The target is an L,D-TPase catalytic domain-containing protein from Cyanobacteriota.

Target sequence: MKLKIFFLATLLTLSITAPPNQVLAQSKTKGIQTQIQTLKKSEKRWILVDISKQTLTAWEGSNPVYAVKVSTGKKKTPTLIGAFNIQTKHRKARMRGADYDVQNVPYVMYYDGNYGIHGAYWHRSFGTPVSRGCVNVAPNHAKWLYDWATVGTPVIVQK

Starting binder sequence: MVNEEKLKKLKELLEKYDKAGAKERKKYEKEIQELLEDDEYMEALASIDFPGPMEFFSEAQQKAYEKWKKKRR

A model of the two together, with the target as the first chain:
């Protein structure tokens, strides 16, 4: 039993053997579309972030139940495309890096390490990519998403 | 229930923040950050209808949002 667990972990690391940038990008795009179709056929709640449209849509299966303009990462700090899940939720959190330190960021849902969906009270640029990689939502809409979503809720980020 | 006195104070700070030049905006941002330590100010923040409405609402989505808003009052 323990040996089978080690095989599964090793298999994940070996799947990246082809030319890095082109194959990874094509594989991510195909995986994203497959996940979207699977989620639309399910009864699950899930979130779709569309970077090109600067929108976030909350879905229940194939039924969109909420949609808002958001602000994703700027060109130098882009929001990563992919298929993720909400890992943790915090009514407020401190977010800091090399050149920023913002306390009491509201309604934070991390889905990719330190990257998440959260409220932003410090700008009004929803519809324009201005963040450092997180998905910024107006605070009232961030609270709605926070109340609606749970840990494990899929988050799909597409171009 | 939203604390109405805290809501009024938060709205006033946000208006000052929105009207301020770059220097003063940083001051008001820090004041808002400090207020948000208090959970009642957090609830007040979430009750404000920030500009930049949803890209679209169906009639059902609008009803669901308004019902959710009323629960927070």
């Amino acid at each position: 039993m323990k040996l089978k667990i080690f095989f599964l972990a090793t298999l994940l690391t070996l799947s990246i053997t082809a030319p890095p940038n082109q194959v990874l990008a094509q594989s991510k795009t195909k995986g994203i579309q497959t996940q979207i179709q699977t989620l639309k056929k399910s009864e699950k709640r899930w979130i779709l972030v569309d970077i090109s449209k600067q929108t976030l849509t909350a879905w229940e299966g194939s039924n969109p139940v909420y949609a808002v303009k958001v602000s994703t990462g700027k060109k130098k700090t882009p929001t990563l495309i992919g298929a993720f899940n909400i890992q943790t939720k915090h009514r407020k959190a401190r977010m800091r890096g090399a050149d920023y330190d913002v306390q009491n960021v509201p309604y934070v849902m991390y889905y990719d390490g330190n990257y998440g969906i959260h409220g932003a009270y410090w700008h009004r640029s929803f519809g324009t990519p201005v963040s450092r990689g997180c998905v910024n939502v107006a605070p009232n809409h961030a609270k709605w998403l926070y109340d609606w979503a749970t840990v494990g809720t899929p988050v799909i980020v597409q171009k | 229930m939203v604390n109405e006195e805290k809501l009024k104070k938060l709205k006033e700070l946000l208006e000052k923040y929105d009207k301020a030049g770059a220097k003063e905006r940083k001051k008001y941002e820090k004041e808002i950050q400090e207020l948000l330590e208090d959970d009642e100010y957090m609830e007040a923040l979430a009750s404000i209808d920030f500009p930049g409405p949803m890209e679209f609402f169906s009639e059902a989505q609008q009803k669901a949002y308004e019902k959710w808003k009323k629960k927070r009052r």

Every structure and effect described here comes from computational prediction, and none has been measured.

Suppose the starting binder receives alanine in place of Leu45 and lysine in place of Gln61. Leu45, in helix 3, rests on the target's Pro106, Tyr121 and Pro139, while Gln61, in helix 4, contacts its Pro64 and Val65. What would happen to binding?

Prediction: It would probably weaken greatly. Lys61 adds a hydrogen bond to the target's Asn63, but Ala45 only grazes Pro139, likely leaving a hydrophobic patch unfilled. The starting binder remains the template, the best design so far, and mutations are carried forward only when they improve on it.

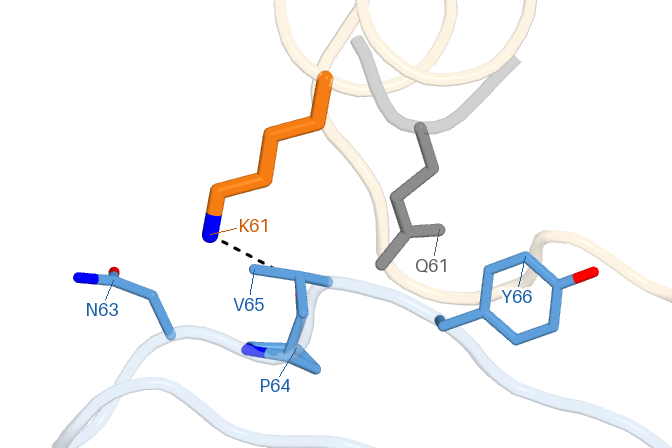
Lysine in place of Gln61 near target residues Asn63 to Tyr66, with the old side chain gray, the new one orange and the target's residues blue. In every panel, a dashed line is a polar contact in that particular model; the description keeps to bonds found in a majority of the models.

Might a mutant with valine in place of Leu45 and methionine in place of Ile48, a loop residue that skims the target's Asn140, be expected to bind more poorly?

Prediction: Yes, poorer binding is expected. Met48 makes a backbone hydrogen bond to Asn140, but of leucine's three target partners Val45 keeps only Pro139. Valine may be too short.

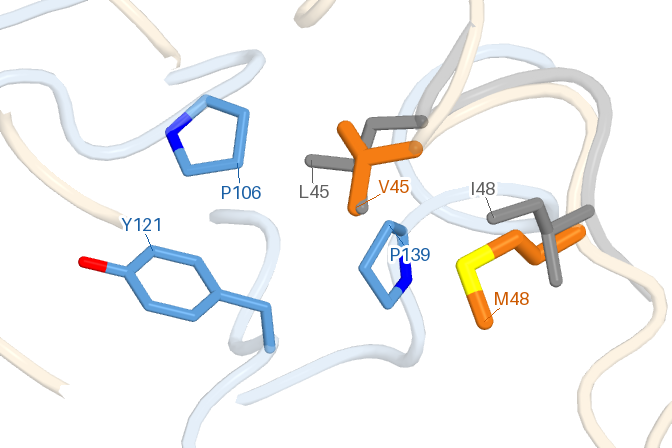
Valine in place of Leu45 and methionine in place of Ile48, with the target's Pro106, Tyr121 and Pro139.

Does predicted affinity fall with tyrosine in place of Asp39, glutamine in place of Glu43 and phenylalanine in place of Leu45? In this helix, Asp39 forms salt bridges with the target's Arg91 and Lys92, and Glu43 brushes Arg91.

Prediction: Yes, sharply, and the mutant cannot be placed reliably on the target. Removing two acids beside basic residues could contribute, as could the bulkier ring at 45.

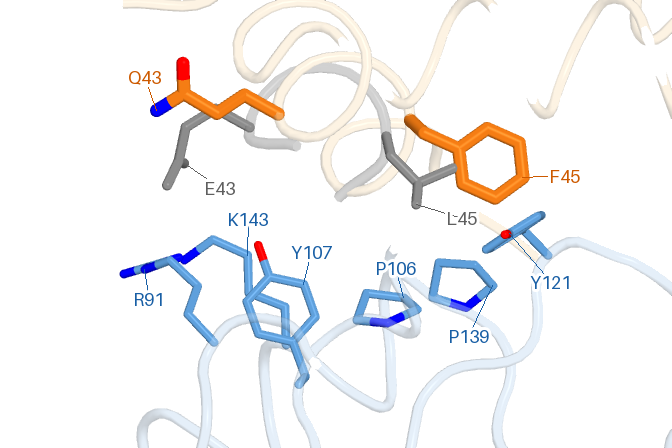
Phenylalanine in place of Leu45 and glutamine in place of Glu43, with target residues including Arg91, Pro106 and Tyr121.

Relative to the template, would lysine in place of Glu29 and proline in place of Leu36 be expected to raise or lower binding? In helix 2, Glu29 lies against the target's Trp122, while Leu36 contacts its Asn104 and Tyr121 and makes a backbone hydrogen bond to Lys92.

Prediction: Lower it, most likely by a lot. No dependable binding arrangement emerges. Proline lacks a backbone amide hydrogen and may distort the helix.

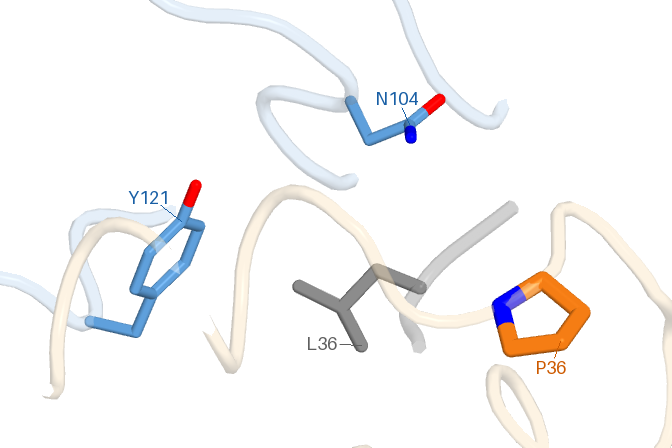
Proline in place of Leu36, laid onto the earlier design's pose beside the target's Asn104 and Tyr121.

Do phenylalanine in place of Leu36, tyrosine in place of Met42 and methionine in place of Trp68 reduce predicted binding? Met42 lies on the target's Lys92, Pro106 and Tyr107. Trp68 covers its Lys143 and Trp144 and hydrogen-bonds to Asp147.

Prediction: Yes, severely. Phe36 loses the bond to Lys92, Tyr42 leaves Pro106 and Tyr107, and Met68 trades all of tryptophan's partners for Val65. Any of these losses could be responsible.

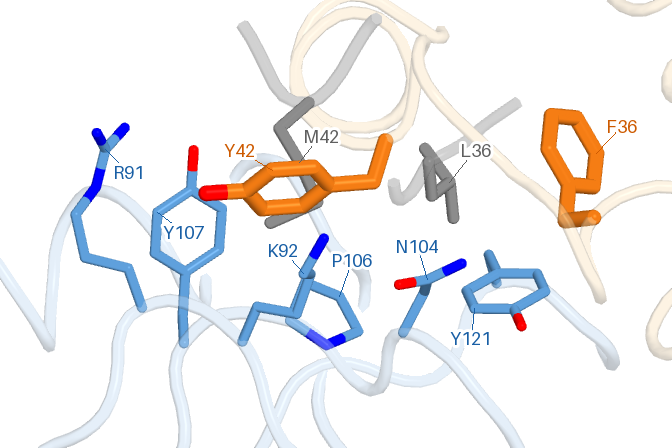
Tyrosine in place of Met42 and phenylalanine in place of Leu36, with target residues including Lys92, Tyr107 and Tyr121.

Do asparagine in place of Leu14, leucine in place of Glu37 and tyrosine in place of Asp49 weaken or strengthen the modelled association? Leu14 grazes the target's Tyr121 and Arg124, Glu37 hydrogen-bonds to its Asn104 and Lys92, and Asp49 skims Asn140.

Prediction: They weaken it. Asn14 gains a hydrogen bond to Arg124 and Tyr49 stays peripheral. Leu37 touches Asn104 but cannot hydrogen-bond through its side chain, a plausible cost.

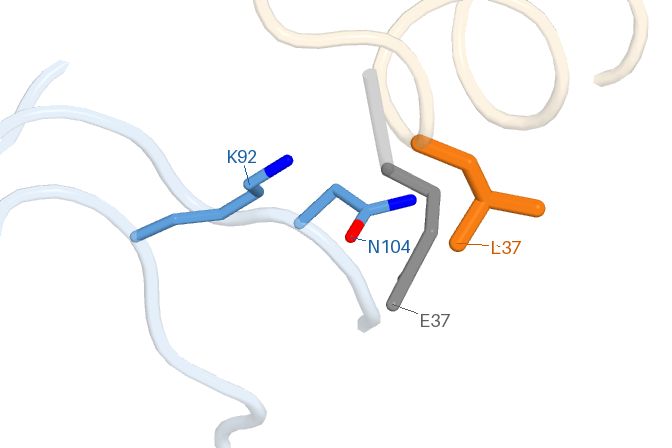
Leucine in place of Glu37, with the target's Lys92 and Asn104.

Suppose the template receives glutamate in place of Leu36, leucine in place of Ala46 and leucine in place of Pro53. Ala46 sits against the target's Tyr107 and Lys143, and Pro53 just reaches its Lys69. What would happen to binding?

Prediction: It would probably become far weaker. Glu36 hydrogen-bonds to the target's Gln103, Asn104 and Tyr121 but loses Lys92, while Leu46 moves to Pro106 and Leu53 to Tyr66. The new bonds may not repay burying a charge and enlarging a snug alanine.

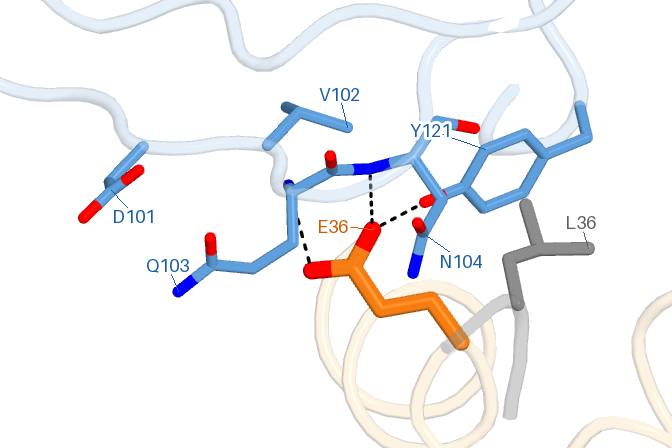
Glutamate in place of Leu36 near the target's Gln103, Asn104 and Tyr121, with the old binder laid onto the new pose.

Might a mutant with phenylalanine in place of Leu45 and isoleucine in place of Tyr65 be expected to bind more poorly? Tyr65, in helix 4, lies against the target's Tyr66 and His141 and hydrogen-bonds to Asn140.

Prediction: Yes, much poorer binding is expected. Phe45 misses the target's Pro106, and Ile65 contacts only its Val65. Isoleucine probably lacks the reach and hydroxyl that served this site.

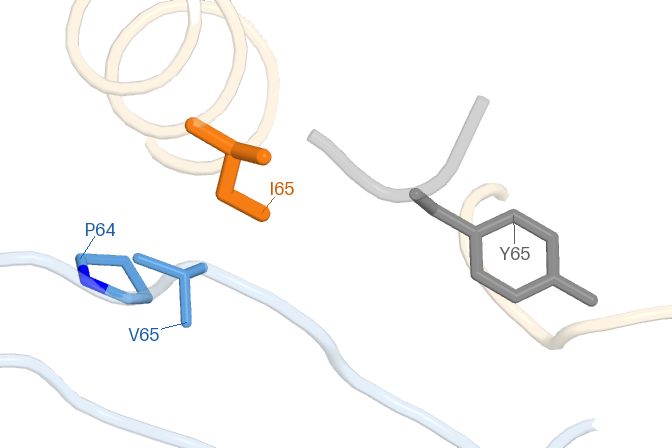
Isoleucine in place of Tyr65 near the target's Pro64 and Val65, with the old binder laid onto the new pose.

Does predicted affinity fall with aspartate in place of Glu43, which brushes the target's Arg91, and serine in place of Ala64, which has no lasting target contact?

Prediction: No, it rises, and this mutant becomes the template. Ser64 stays out of contact, while Asp43 forms a salt bridge with Arg91. That pairing may help, although neither mutation is tested alone.

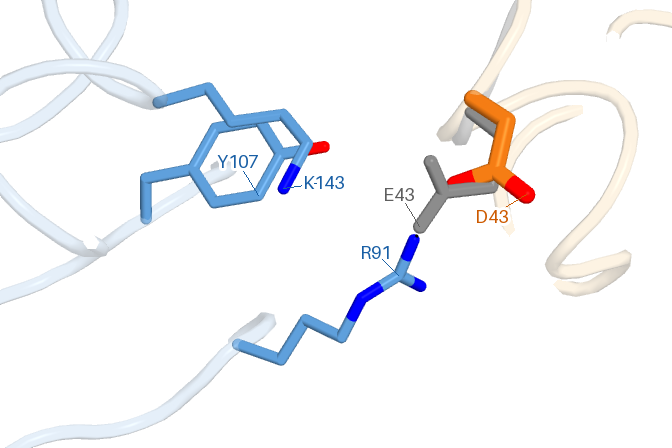
Aspartate in place of Glu43, with the target's Arg91, Tyr107 and Lys143.

Would phenylalanine in place of both Leu14 and Tyr17 be expected to raise or lower binding? In helix 1, Leu14 hardly reaches the target's Tyr121 and Arg124, while Tyr17 rests on its Trp122 and hydrogen-bonds to that residue's backbone.

Prediction: Raise it, most likely, and both mutations join the template. Phe14 lies against Tyr121 and Arg124, and Phe17 against Trp122 and Arg124. Rings suit aromatic neighbors and arginine's flat face, apparently outweighing the lost hydrogen bond.

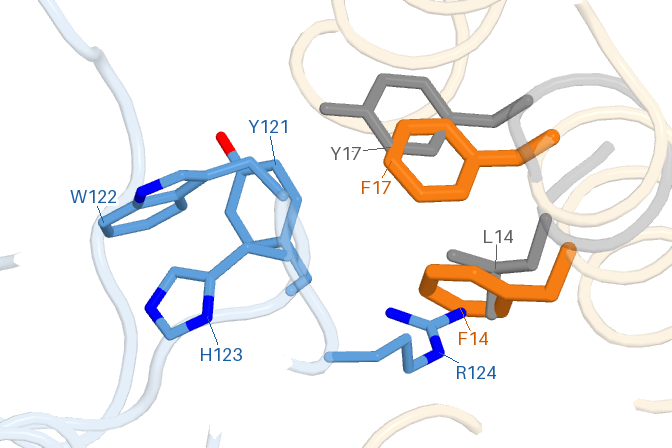
Phenylalanine in place of Tyr17 and Leu14, with target residues Tyr121 to Arg124.

Do glutamate in place of Asp43, now paired with the target's Arg91, and valine in place of Phe56, a loop residue on its Thr55, reduce predicted binding?

Prediction: No, binding holds, and the template is unchanged. Val56 settles on the target's Ala67, Val68 and Lys69. Glu43 keeps the salt bridge, suggesting that either acid can serve.

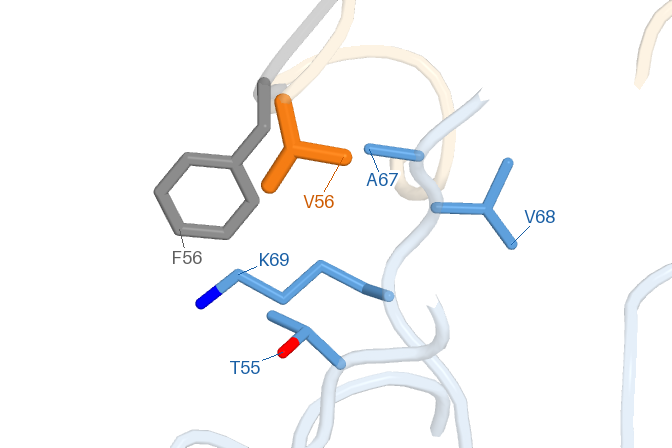
Valine in place of Phe56, with the target's Thr55, Ala67, Val68 and Lys69.

Do tyrosine in place of Leu36, lysine in place of Ile48 and leucine in place of Phe56 weaken or strengthen the modelled association? Leu36 still contacts the target's Lys92, Asn104 and Tyr121, and Ile48 now makes a backbone hydrogen bond to Asn140.

Prediction: They weaken it greatly, leaving the binder's placement uncertain. Contacts cannot explain this, but the other replacements of Leu36 suggest a site that demands leucine's shape.

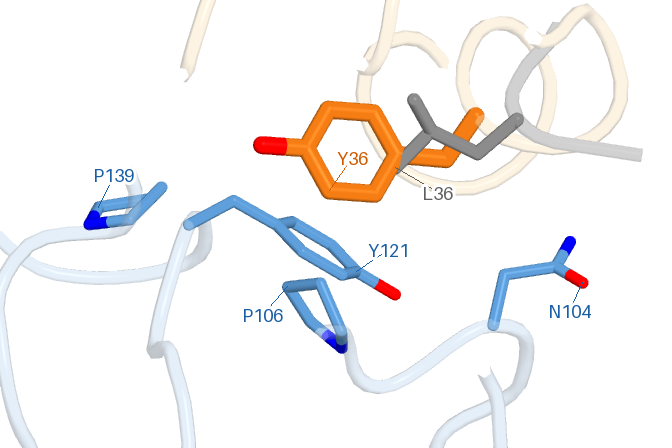
Tyrosine in place of Leu36, with the target's Asn104, Pro106, Tyr121 and Pro139.

Suppose the template receives threonine in place of Ile32, tyrosine in place of Leu45 and leucine in place of Phe56. Ile32 touches the target's Tyr121, and Leu45 now sits on its Pro106 and Pro139. What would happen to binding?

Prediction: It would probably weaken. Thr32 keeps Tyr121 and Leu56 moves to Ala67. Tyr45 reaches Tyr121 but, like the smaller replacements, loses Pro106, so fit probably matters more than bulk.

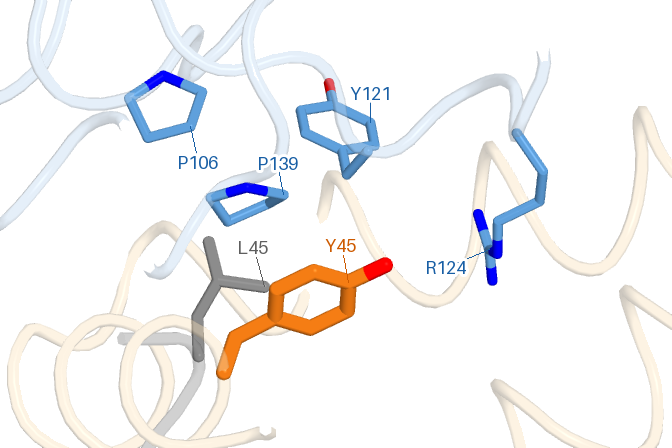
Tyrosine in place of Leu45, with the target's Pro106, Tyr121, Arg124 and Pro139.

Might histidine in place of Phe14, glycine in place of Glu29 and asparagine in place of Asp39 be expected to give poorer binding? The old residues contact the target's Tyr121 and Arg124, its Trp122, and its Arg91 and Lys92, respectively.

Prediction: Yes, poorer binding is expected. His14 and Gly29 scarcely reach the target, and Asn39 turns salt bridges into hydrogen bonds. Looser packing and lost charge may both contribute.

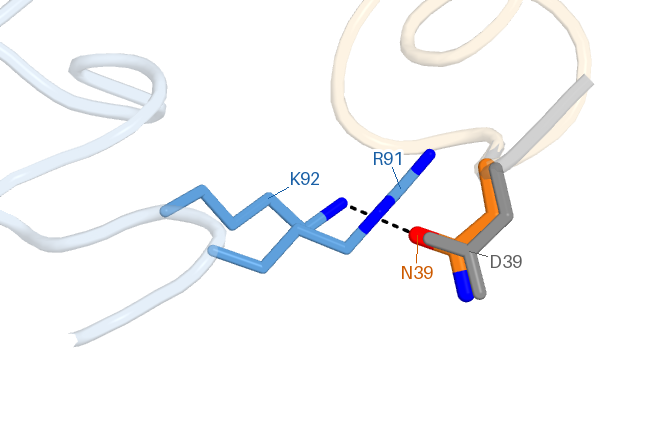
Asparagine in place of Asp39, with the target's Arg91 and Lys92.

Does predicted affinity fall with tyrosine in place of Phe17, leucine in place of Ile32 and leucine in place of Ala46? Phe17 covers the target's Trp122 and Arg124, Ile32 its Tyr121, and Ala46 its Tyr107 and Lys143.

Prediction: Yes, steeply. Tyr17 trades its packing for a hydrogen bond to Trp122, Leu32 keeps Tyr121, and Leu46 adds Pro139. Nearby, the binder's Glu37 and Met42 lose contacts, hinting that leucine at 46 crowds the interface.

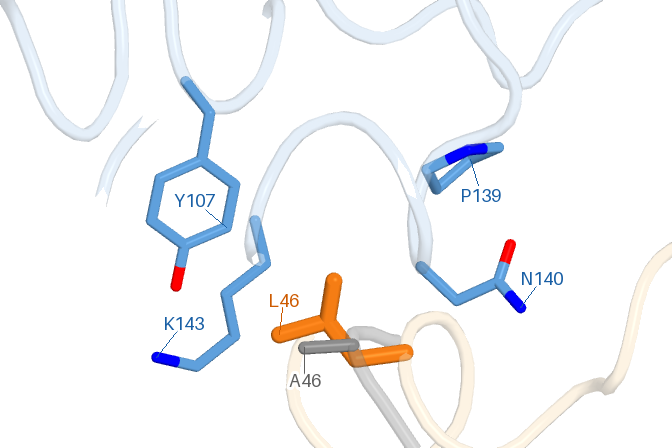
Leucine in place of Ala46, with the target's Tyr107, Pro139, Asn140 and Lys143.

Would asparagine in place of both Glu37 and Asp49 be expected to raise or lower binding? Glu37 hydrogen-bonds to the target's Lys92 and Asn104, while Asp49 skims its Asn140.

Prediction: Neither; binding would likely stay similar, and the template stands. Asn37 preserves both bonds and Asn49 remains peripheral, so neither charge seems essential.

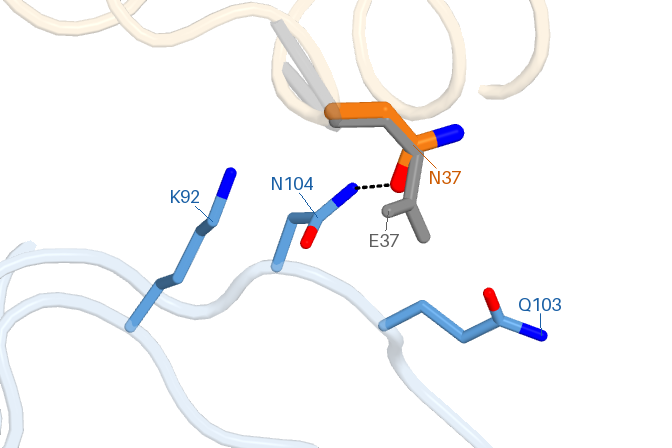
Asparagine in place of Glu37, with the target's Lys92, Gln103 and Asn104.

Do isoleucine in place of Leu13, glycine in place of Met54 and methionine in place of Phe57 reduce predicted binding? Leu13 has no lasting target contact. In the loop, Met54 touches the target's His141, and Phe57 its Tyr66 and Ala67.

Prediction: No, they increase it, and all three enter the template. Ile13 stays out of contact, Gly54 makes only glancing contacts and Met57 keeps both partners. The binder's Pro53 gains the target's Phe126, and Gln61 gains its Tyr66, so a more flexible loop may settle better.

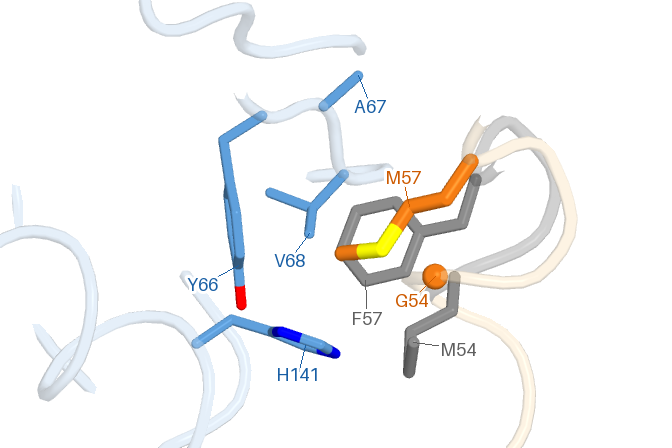
Methionine in place of Phe57 and glycine in place of Met54, with the target's Tyr66, Ala67, Val68 and His141.

Do isoleucine in place of Phe56 and aspartate in place of Tyr65 weaken or strengthen the modelled association? Phe56 now spans the target's Thr55 and Ala67 to Lys69, while Tyr65 contacts its Tyr66, Asn140 and His141.

Prediction: They weaken it. Ile56 keeps only Ala67, and Asp65 has no lasting contact. The binder's Pro53 also loses its backbone bond to the target's Lys69, so the rings may help seat the loop.

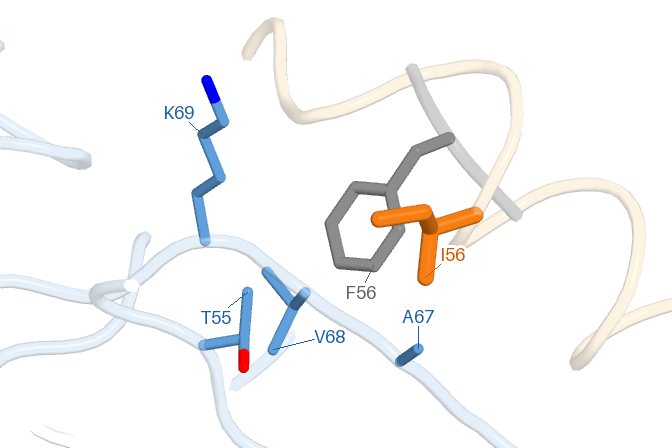
Isoleucine in place of Phe56, with the target's Thr55, Ala67, Val68 and Lys69.

Suppose the template receives valine in place of Phe14, which rests on the target's Tyr121 and Arg124, and methionine in place of both Phe56 and Tyr65. What would happen to binding?

Prediction: It would probably weaken. Val14 only grazes the target's Arg124, Met56 scarcely reaches its Lys69, and Met65 retains just Tyr66. The replacements likely cover too little surface.

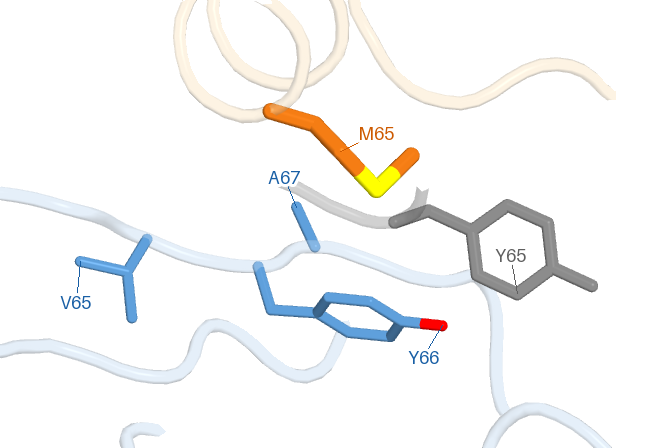
Methionine in place of Tyr65 near the target's Val65, Tyr66 and Ala67, with the old binder laid onto the new pose.

The best design overall carries Ile13, Phe14, Phe17, Asp43, Gly54, Met57 and Ser64. It is predicted to bind far better than the starting binder, through a confidently modelled interface.

Final binder sequence: MVNEEKLKKLKEIFEKFDKAGAKERKKYEKEIQELLEDDEYMDALASIDFPGPGEFMSEAQQKSYEKWKKKRR

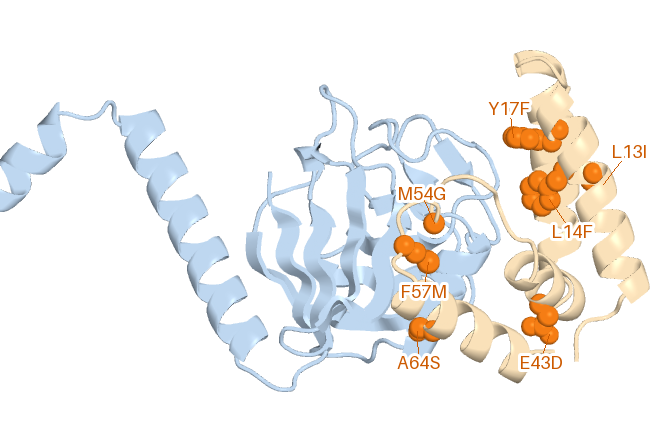
The whole final complex, with the target pale blue, the binder pale orange and side chains that differ from the start as orange spheres.

Because mutations come in groups, preferences at single positions are inferences. The predictions favor phenylalanine at binder positions 14 and 17, against the target's Tyr121, Trp122 and Arg124. They favor a core of Leu36, Met42, Leu45 and a small Ala46 over the target's Pro106, Tyr107, Tyr121 and Pro139. Acids at 39 and 43 suit its Arg91 and Lys92, and a hydrogen-bonding side chain at 37 suits its Asn104.

In the binder's loop, the predictions favor Gly54 and Met57 with a hydrophobic residue at 56, where phenylalanine makes broad contact in the final design. In helix 4, they favor Tyr65 against the target's Tyr66, Asn140 and His141, and Trp68 against its Lys143, Trp144 and Asp147. They argue against replacing either core leucine, enlarging Ala46, removing the charge at 39 or giving up the rings at 14, 65 and 68.